Side-chain recognition between a helical minibinder and a winged helix-turn-helix domain

The surface covered by the binder runs across the helices and adjoining loops of a winged helix-turn-helix domain-containing protein from Thomasclavelia. It mixes aliphatic and aromatic side chains with lysines, glutamates and exposed backbone. The binder, a 94-residue miniprotein, meets it with three helices and a C-terminal tail. All structures here are modeled, so every effect on binding is a prediction and not a measurement.

Target sequence: MTCNEIKINLSKIEFKLLKILLENPTRVFTKDILFEMVWDHEDSGDDNTLNVHISKIRSKLKQANPNQEYIETVWGIGYKIKG

Starting binder sequence: MSKSSSDKYQEQLTDLLQLISNIVSLISKIEKVLRRIAEAASGGEEEEDSSEIKRRIYILLKEDEKEIDAATKKVKKLLDELEKDPDFAASLDD

The two are predicted to dock like this:
């Protein structure tokens, strides 16, 4: 066998974010709500942290299936499942 | 065979990705229907045509929402199974 398997290795935060989006796949989740749901009311002023985690999920899912987008950015608002 | 305990969850994660792809397709179908109906409504409409369009929207949305609900339940079940498995929880990066 000449090809290497590409494995999905999610972090705990990445799994939790993906689970939140998938439980309500038609819902747009604001960044503030996602931050609150994942970090339990810790300092919610760091939008860059959330964006980095979403970017990592996108990269890992794209490696597994390059022809499918799974997460949509709603610019200025937040994230949702693609569609 | 090169499978380890991590490889077992890779199969479940692959199944999850297929289920998500089905959900994405269902949402896209609904979005296309809604877009076309919104374009027709904003292009000028009569009261009777507006009522018929609204009725057709309701029927289409209800049928597609049932399909999304069923697919979402399958995804939620798989996610719950993974989340409750301590070996899976240990396999996640920090």
């Amino acid at each position: 066998m000449t090809c290497n398997e590409i494995k999905i290795n999610l972090s705990k935060i990445e799994f939790k974010l993906l689970k939140i989006l998938l439980e309500n796949p038609t819902r747009v989740f604001t960044k503030d709500i996602l931050f609150e749901m994942v970090w339990d009311h810790e300092d919610s002023g760091d939008d860059n942290t959330l964006n980095v985690h979403i970017s990592k999920i996108r990269s890992k899912l794209k490696q597994a299936n390059p022809n499918q987008e799974y997460i949509e950015t709603v610019w200025g608002i937040g994230y949702k499942i693609k569609g | 065979m090169s499978k380890s305990s991590s490889d077992k969850y890779q199969e479940q994660l692959t199944d999850l990705l297929q289920l998500i792809s089905n959900i994405v397709s269902l949402i896209s179908k609904i979005e296309k229907v809604l877009r076309r109906i919104a374009e027709a409504a904003s292009g000028g409409e009569e009261e009777e045509d507006s009522s018929e369009i609204k009725r057709r929207i309701y029927i289409l949305l209800k049928e597609d929402e049932k399909e999304i609900d069923a697919a979402t339940k399958k995804v939620k079940k798989l996610l719950d199974e993974l989340e409750k498995d301590p070996d899976f929880a240990a396999s996640l990066d920090d």

Every replacement is in the binder, and each mutant is compared with the parent sequence, meaning the best design up to that point.

The L17V replacement alters a first-helix leucine that rests against target I8 and Y70. Predicted affinity goes up, and this mutant becomes the parent sequence. The valine only grazes target I8, L61, A64 and Y70, while binder I20 gains contact with target L18. A shorter, beta-branched side chain may let the helix settle more comfortably against this nonpolar patch.

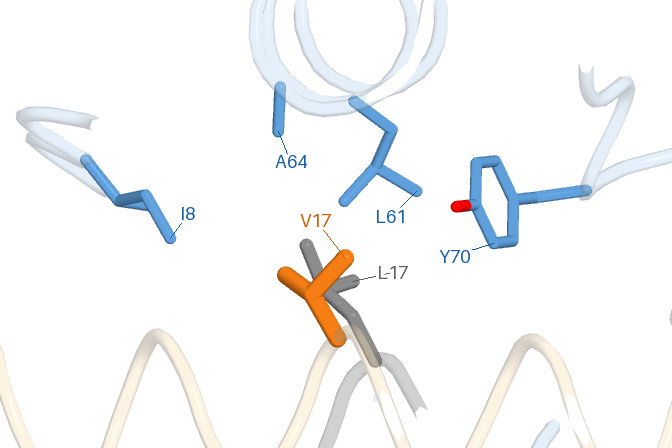
L17V beside target I8, L61, A64 and Y70, with the old side chain in gray, the new one in orange and target residues in blue. The close-ups each come from a single predicted structure, whose polar contacts are dashed; the description keeps to bonds found in a majority of the models.

Farther along that helix, I27N replaces an isoleucine lying against target P25, T26 and G83. Applied to the parent sequence, it is neutral for predicted binding and is not kept. The asparagine still touches target G83 and hydrogen bonds to the backbone of P25 and K82. These bonds plausibly make up for the lost nonpolar contact.

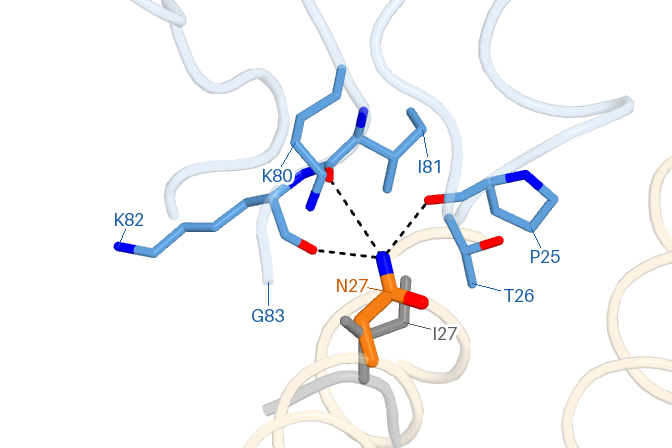
I27N with target P25, T26 and K80 through G83.

In S6N+L79D, the serine only brushes target N9, while the second-helix leucine covers target F15, K19 and L22. Carrying both replacements, the modeled complex appears far less stable, and the parent sequence stands. The mutant cannot be placed reliably on the target. The likelier cause is the aspartate, whose charge would be costly to bury against phenylalanine and leucine, although neither change is tested alone.

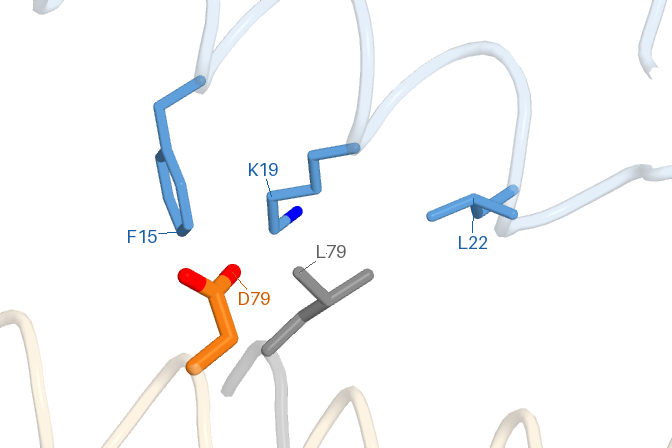
L79D with target F15, K19 and L22, the mutant laid onto the earlier design's pose.

The I20G+S21D mutant changes neighbors in the first helix: an isoleucine touching target L18, L22 and Y70, and a serine hydrogen bonded to target Y70. The pair seems to hurt predicted binding severely and is dropped. No dependable binding arrangement emerges. Glycine removes the side chain and tends to destabilize helices, while aspartate brings charge to a close polar contact, so either could be responsible.

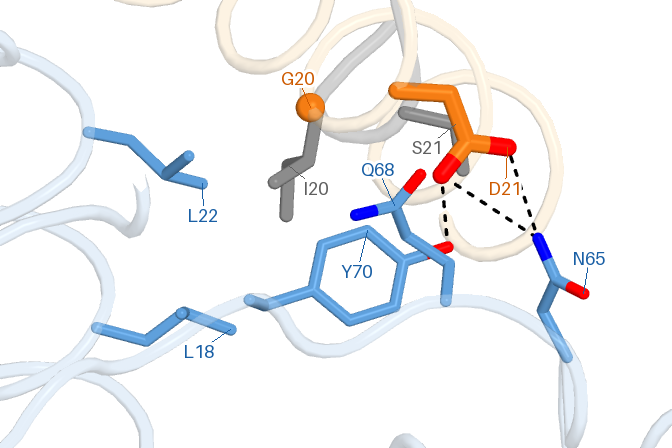
I20G and S21D with target L18, L22, N65, Q68 and Y70.

In L16Y+F88Y, the leucine lightly touches target L18 and L22, and the third-helix phenylalanine leans on target F15. Together these replacements greatly weaken predicted binding and are discarded. Binder Y88 still meets target F15, but Y16 finds no lasting partner. Binder I20 loses target L18 and Y70, and binder Q18 takes over from S21 in hydrogen bonding to that tyrosine. The pattern suggests a disturbed first helix, without showing which replacement disturbs it.

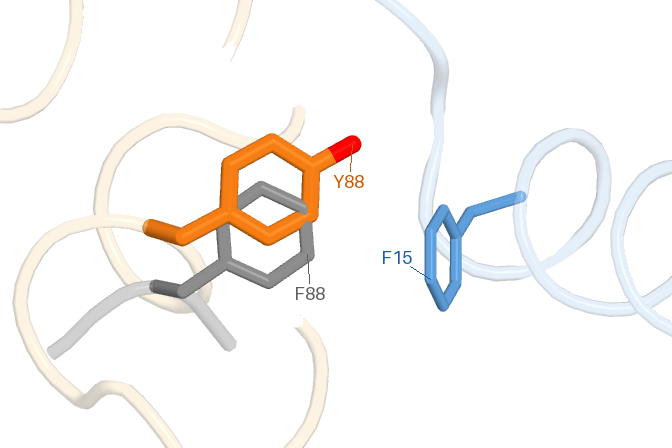
F88Y with target F15.

Q10L+T72K changes a glutamine that touches target K7 and I8 and hydrogen bonds to the I8 backbone, along with a second-helix threonine against target E23 and P25. If both were made, binding would be expected to suffer badly, so the parent sequence remains. The mutant's position on the target is uncertain. Leucine cannot supply the side-chain hydrogen bond, and lysine may be too long for the threonine's place, but the two effects cannot be separated.

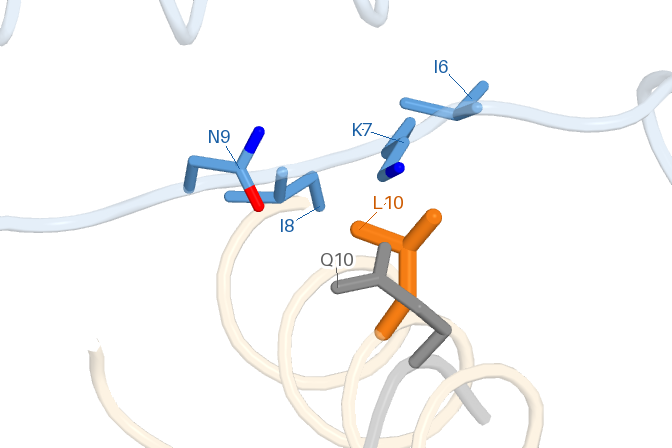
Q10L with target I6, K7, I8 and N9, the mutant laid onto the earlier design's pose.

D7Y+V17I involves two light contacts, the aspartate with target K7 and the valine with target I8, L61, A64 and Y70. Predicted affinity stays flat, and the mutant is not adopted. Binder Y7 makes no persistent contact, whereas I17 sits more fully against target I8, L61 and A64. Since isoleucine is as large as the original leucine, beta-branching may matter more here than size, though the accompanying replacement clouds the comparison.

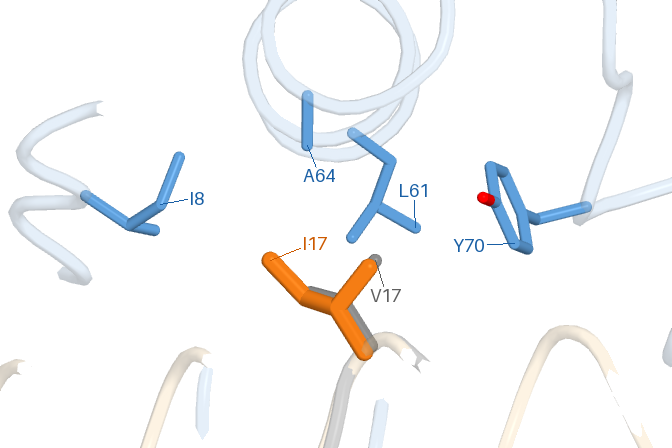
V17I with target I8, L61, A64 and Y70.

In I23M+D80W, the isoleucine rests on target P25, and the aspartate lies close to the like charge of target E23. The combination is neutral for computed binding and is set aside. Methionine keeps the proline contact, while tryptophan does not steadily engage the target. Binder S21 and K76 gain hydrogen bonds to target N65 and the E23 backbone, but binder I20 and I27 lose target L18 and T26. Any relief of repulsion may be small or offset by those losses.

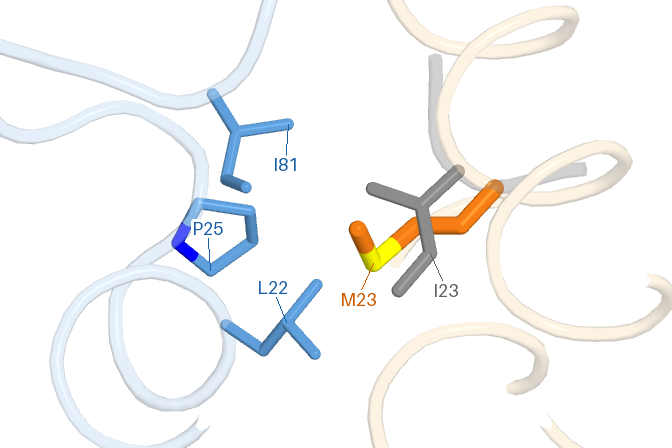
I23M with target L22, P25 and I81.

I27F puts an aromatic ring in place of the isoleucine against target P25, T26 and G83. With it, the modeled complex appears about as stable as that of the parent sequence, which is retained. Phenylalanine reaches the same target residues. This end of the interface is probably open enough to accept extra bulk without rewarding it.

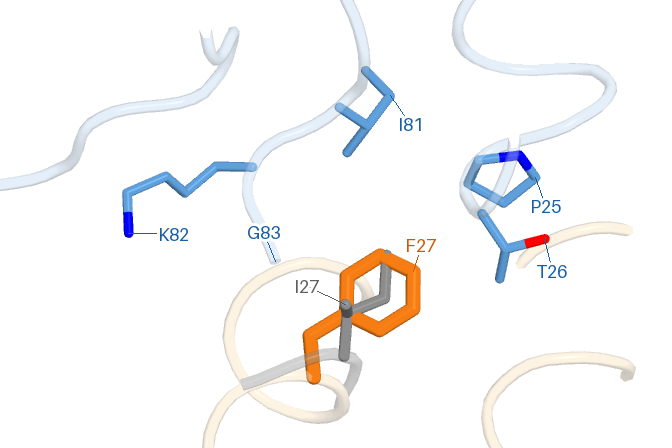
I27F with target P25, T26, I81, K82 and G83.

I20V+V24H changes the isoleucine against target L18, L22 and Y70 and a valine, one helical turn away, against target K82. This change seems to do great harm to predicted binding and is rejected. The binder shifts, with V20 now meeting target L22, P25 and I81. The histidine touches target P25, T26, K82 and G83 and hydrogen bonds to K80 and the G83 backbone. Meanwhile binder L13, S21 and I23 lose target I8, Y70 and P25, respectively. The new contacts apparently fail to repay the loss of the original seating.

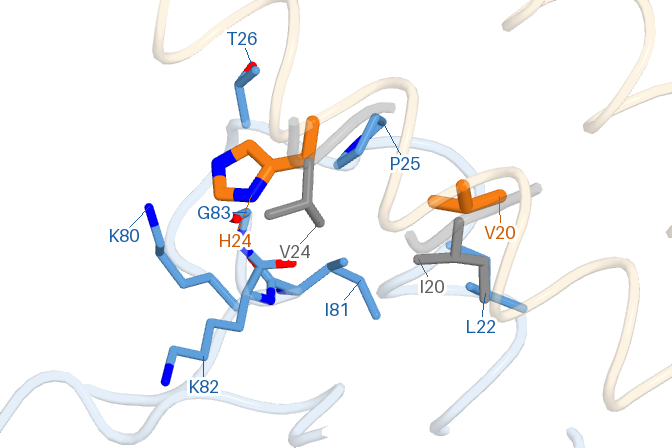
I20V and V24H with target L22, P25, T26 and K80 through G83, the old binder laid onto the new pose.

I20A+I68V shortens that same isoleucine, along with a second-helix isoleucine that just reaches target P25. These replacements strengthen predicted binding, and the mutant becomes the parent sequence. Alanine retains contact with target L22 and Y70, and V68 remains marginal. Binder L16 now lies against target L22, while binder L79 loses that contact. A small residue that favors helices, unlike glycine or valine, may allow a snugger fit at position 20, but I68V could share the credit.

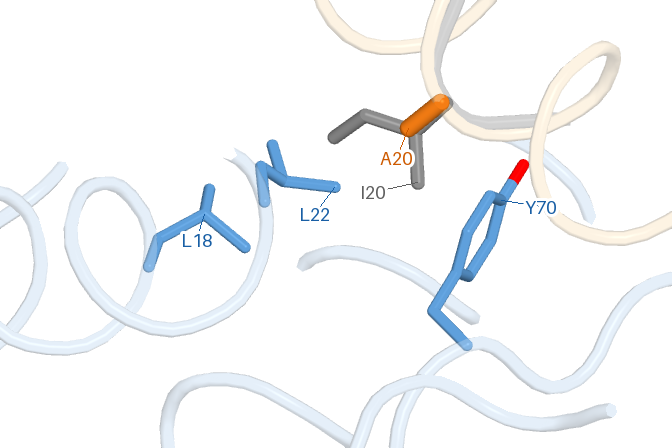
I20A with target L18, L22 and Y70.

In T14Y+A89M, both original residues are peripheral, the threonine skimming target I8 and the alanine skimming target K12. Were this pair introduced, predicted binding would probably be little changed, and it is not carried forward. The tyrosine spreads over target I6, I8, A64, N65 and Y70, hydrogen bonding to N65 and Y70, and the methionine reaches target F15. The contacts do not explain why this wider interface brings no gain.

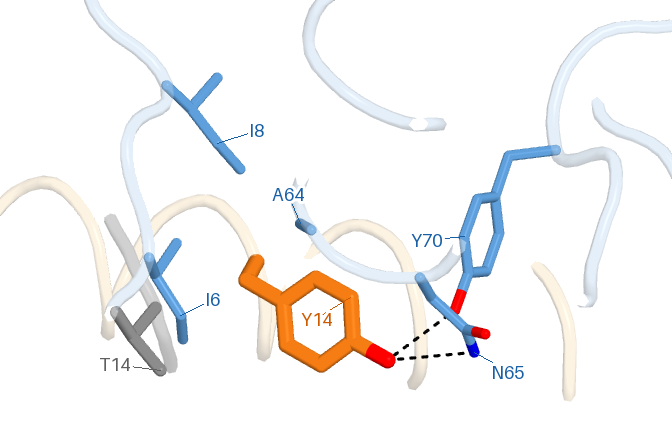
T14Y with target I6, I8, A64, N65 and Y70.

T14Y+I27N combines replacements of the threonine near target I8 and the isoleucine against target P25, T26 and G83. Computed affinity holds level, leaving the parent sequence in place. Here the tyrosine touches target I8 and A64 and hydrogen bonds to the I6 backbone, while the asparagine again bonds to the backbone of target P25 and K82. The tyrosine's changing partners suggest that it has no single preferred seat.

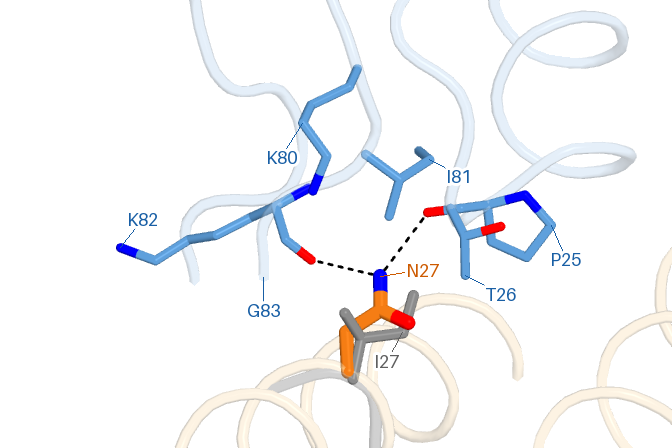
I27N with target P25, T26 and K80 through G83.

In the binder's tail, L92W replaces a leucine nestled among target L10, K12 and F15. Applied to the parent sequence, it strongly disfavors predicted binding and is not retained. Tryptophan touches those residues and target S11, but neighboring binder D93 loses its S11 contact and its backbone hydrogen bond to target K12. Binder I27 also loses target T26, and new hydrogen bonds from binder Y9 and Q10 do not compensate. The large ring probably pries the tail away from its backbone pairing.

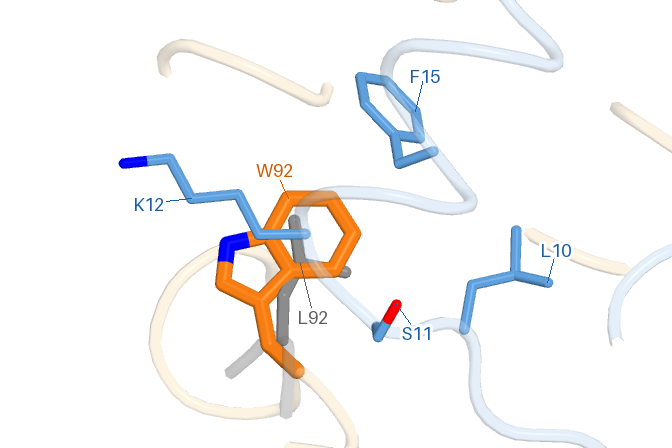
L92W with target L10, S11, K12 and F15.

S21I+E31R changes a serine hydrogen bonded to target N65 and Y70 and a glutamate resting against target G83. The modeled complex carrying them appears much less stable, so the parent sequence is kept. Isoleucine touches target Y70 but cannot replace the hydroxyl's bonds, and arginine finds no consistent partner. Binder Q10 loses its hold on target K7 and the I8 backbone, and binder L16 leaves target L22. Loss of the serine's polar anchor is a plausible cause, though the arginine may contribute.

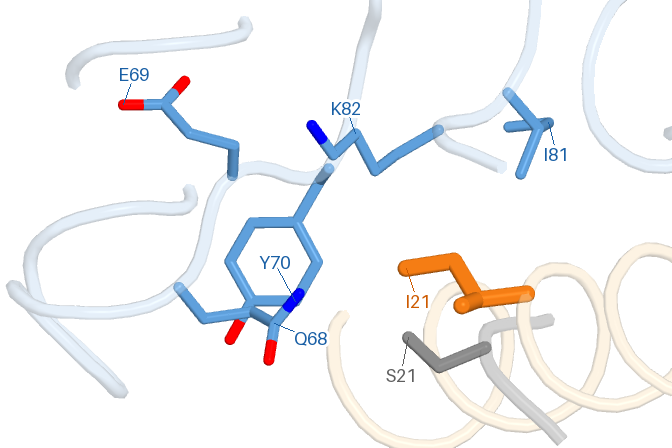
S21I with target Q68, E69, Y70, I81 and K82, the old binder laid onto the new pose.

T14Y+D94Q replaces the threonine beside target I8 and the terminal aspartate, which forms a salt bridge with target K12. The change seems to do little to predicted binding and is left out. The tyrosine lies against target I6, I8 and A64 and bonds to the I6 backbone, while the glutamine scarcely reaches target K12. A salt bridge at a chain end may be worth little, or the tyrosine may mask its loss.

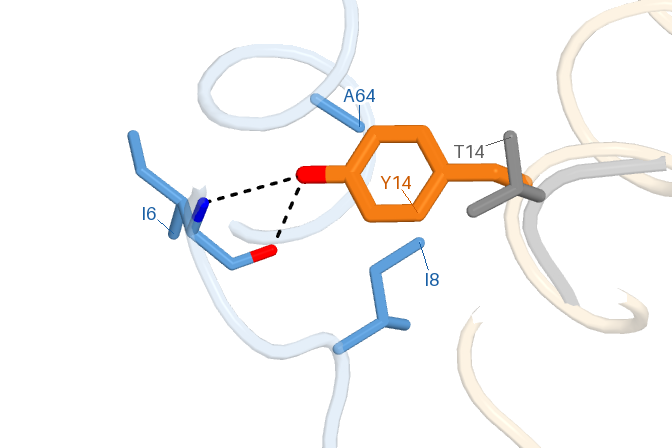
T14Y with target I6, I8 and A64.

L79F alters the second-helix leucine, which in this parent sequence contacts target F15, K19 and E23. The replacement leaves predicted binding essentially as it is and is not taken up. Phenylalanine keeps those partners and adds target L18 and L22, and binder D80 no longer lies close to target E23. Taken with the aspartate mutant, this suggests that nonpolar character matters more here than exact size.

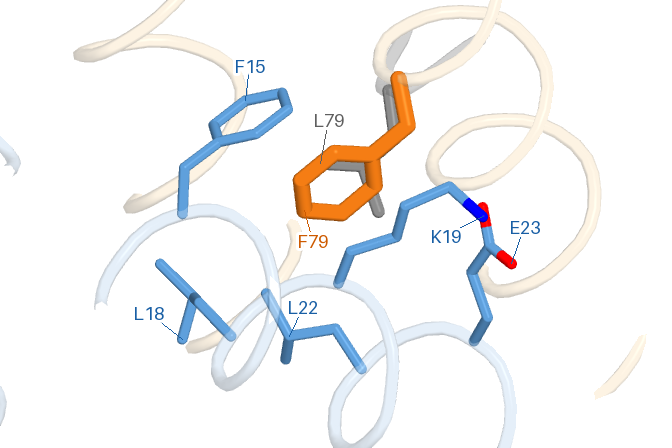
L79F with target F15, L18, K19, L22 and E23.

The best design overall carries L17V+I20A+I68V. It is predicted to bind better than the starting sequence, and its interface is modeled with confidence.

Final binder sequence: MSKSSSDKYQEQLTDLVQLASNIVSLISKIEKVLRRIAEAASGGEEEEDSSEIKRRIYILLKEDEKEVDAATKKVKKLLDELEKDPDFAASLDD

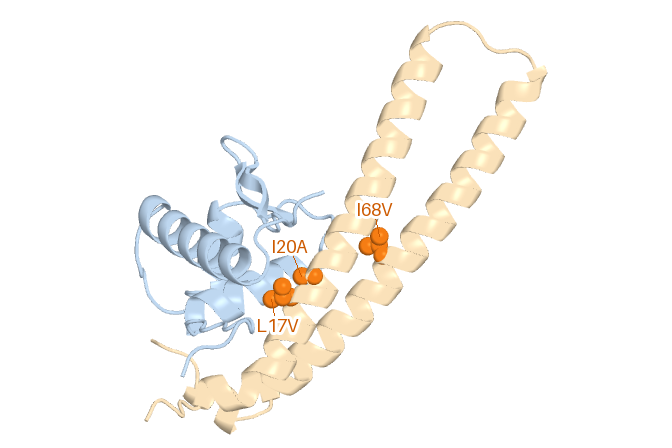
The whole final complex, with the target in pale blue, the binder in pale orange and side chains that differ from the start as orange spheres.

Against this target, the predictions favor a closely seated first helix with compact nonpolar side chains: valine at binder position 17, near target I8 and Y70, and alanine at 20, against target L22 and Y70. They also favor keeping binder Q10 for the target I8 backbone, S21 for target N65 and Y70, and V24 beside target K82, although the evidence at 10, 20, 21 and 24 comes from paired replacements.

Around target F15, the models favor leucine or phenylalanine at binder 79, the retained F88, and leucine at 92, which lets binder D93 pair with the target backbone. Binder position 27 accepts aliphatic, aromatic or amide side chains, and tyrosine at 14 adds contacts without predicted benefit. The clearest thing to avoid is tryptophan at 92. Charge at 79, glycine at 20, aromatic bulk at 16 or 24, and loss of the polar groups at 10 or 21 are also suspect. Throughout, the predictions favor preserving the fit and its anchoring hydrogen bonds over simply touching more of the target.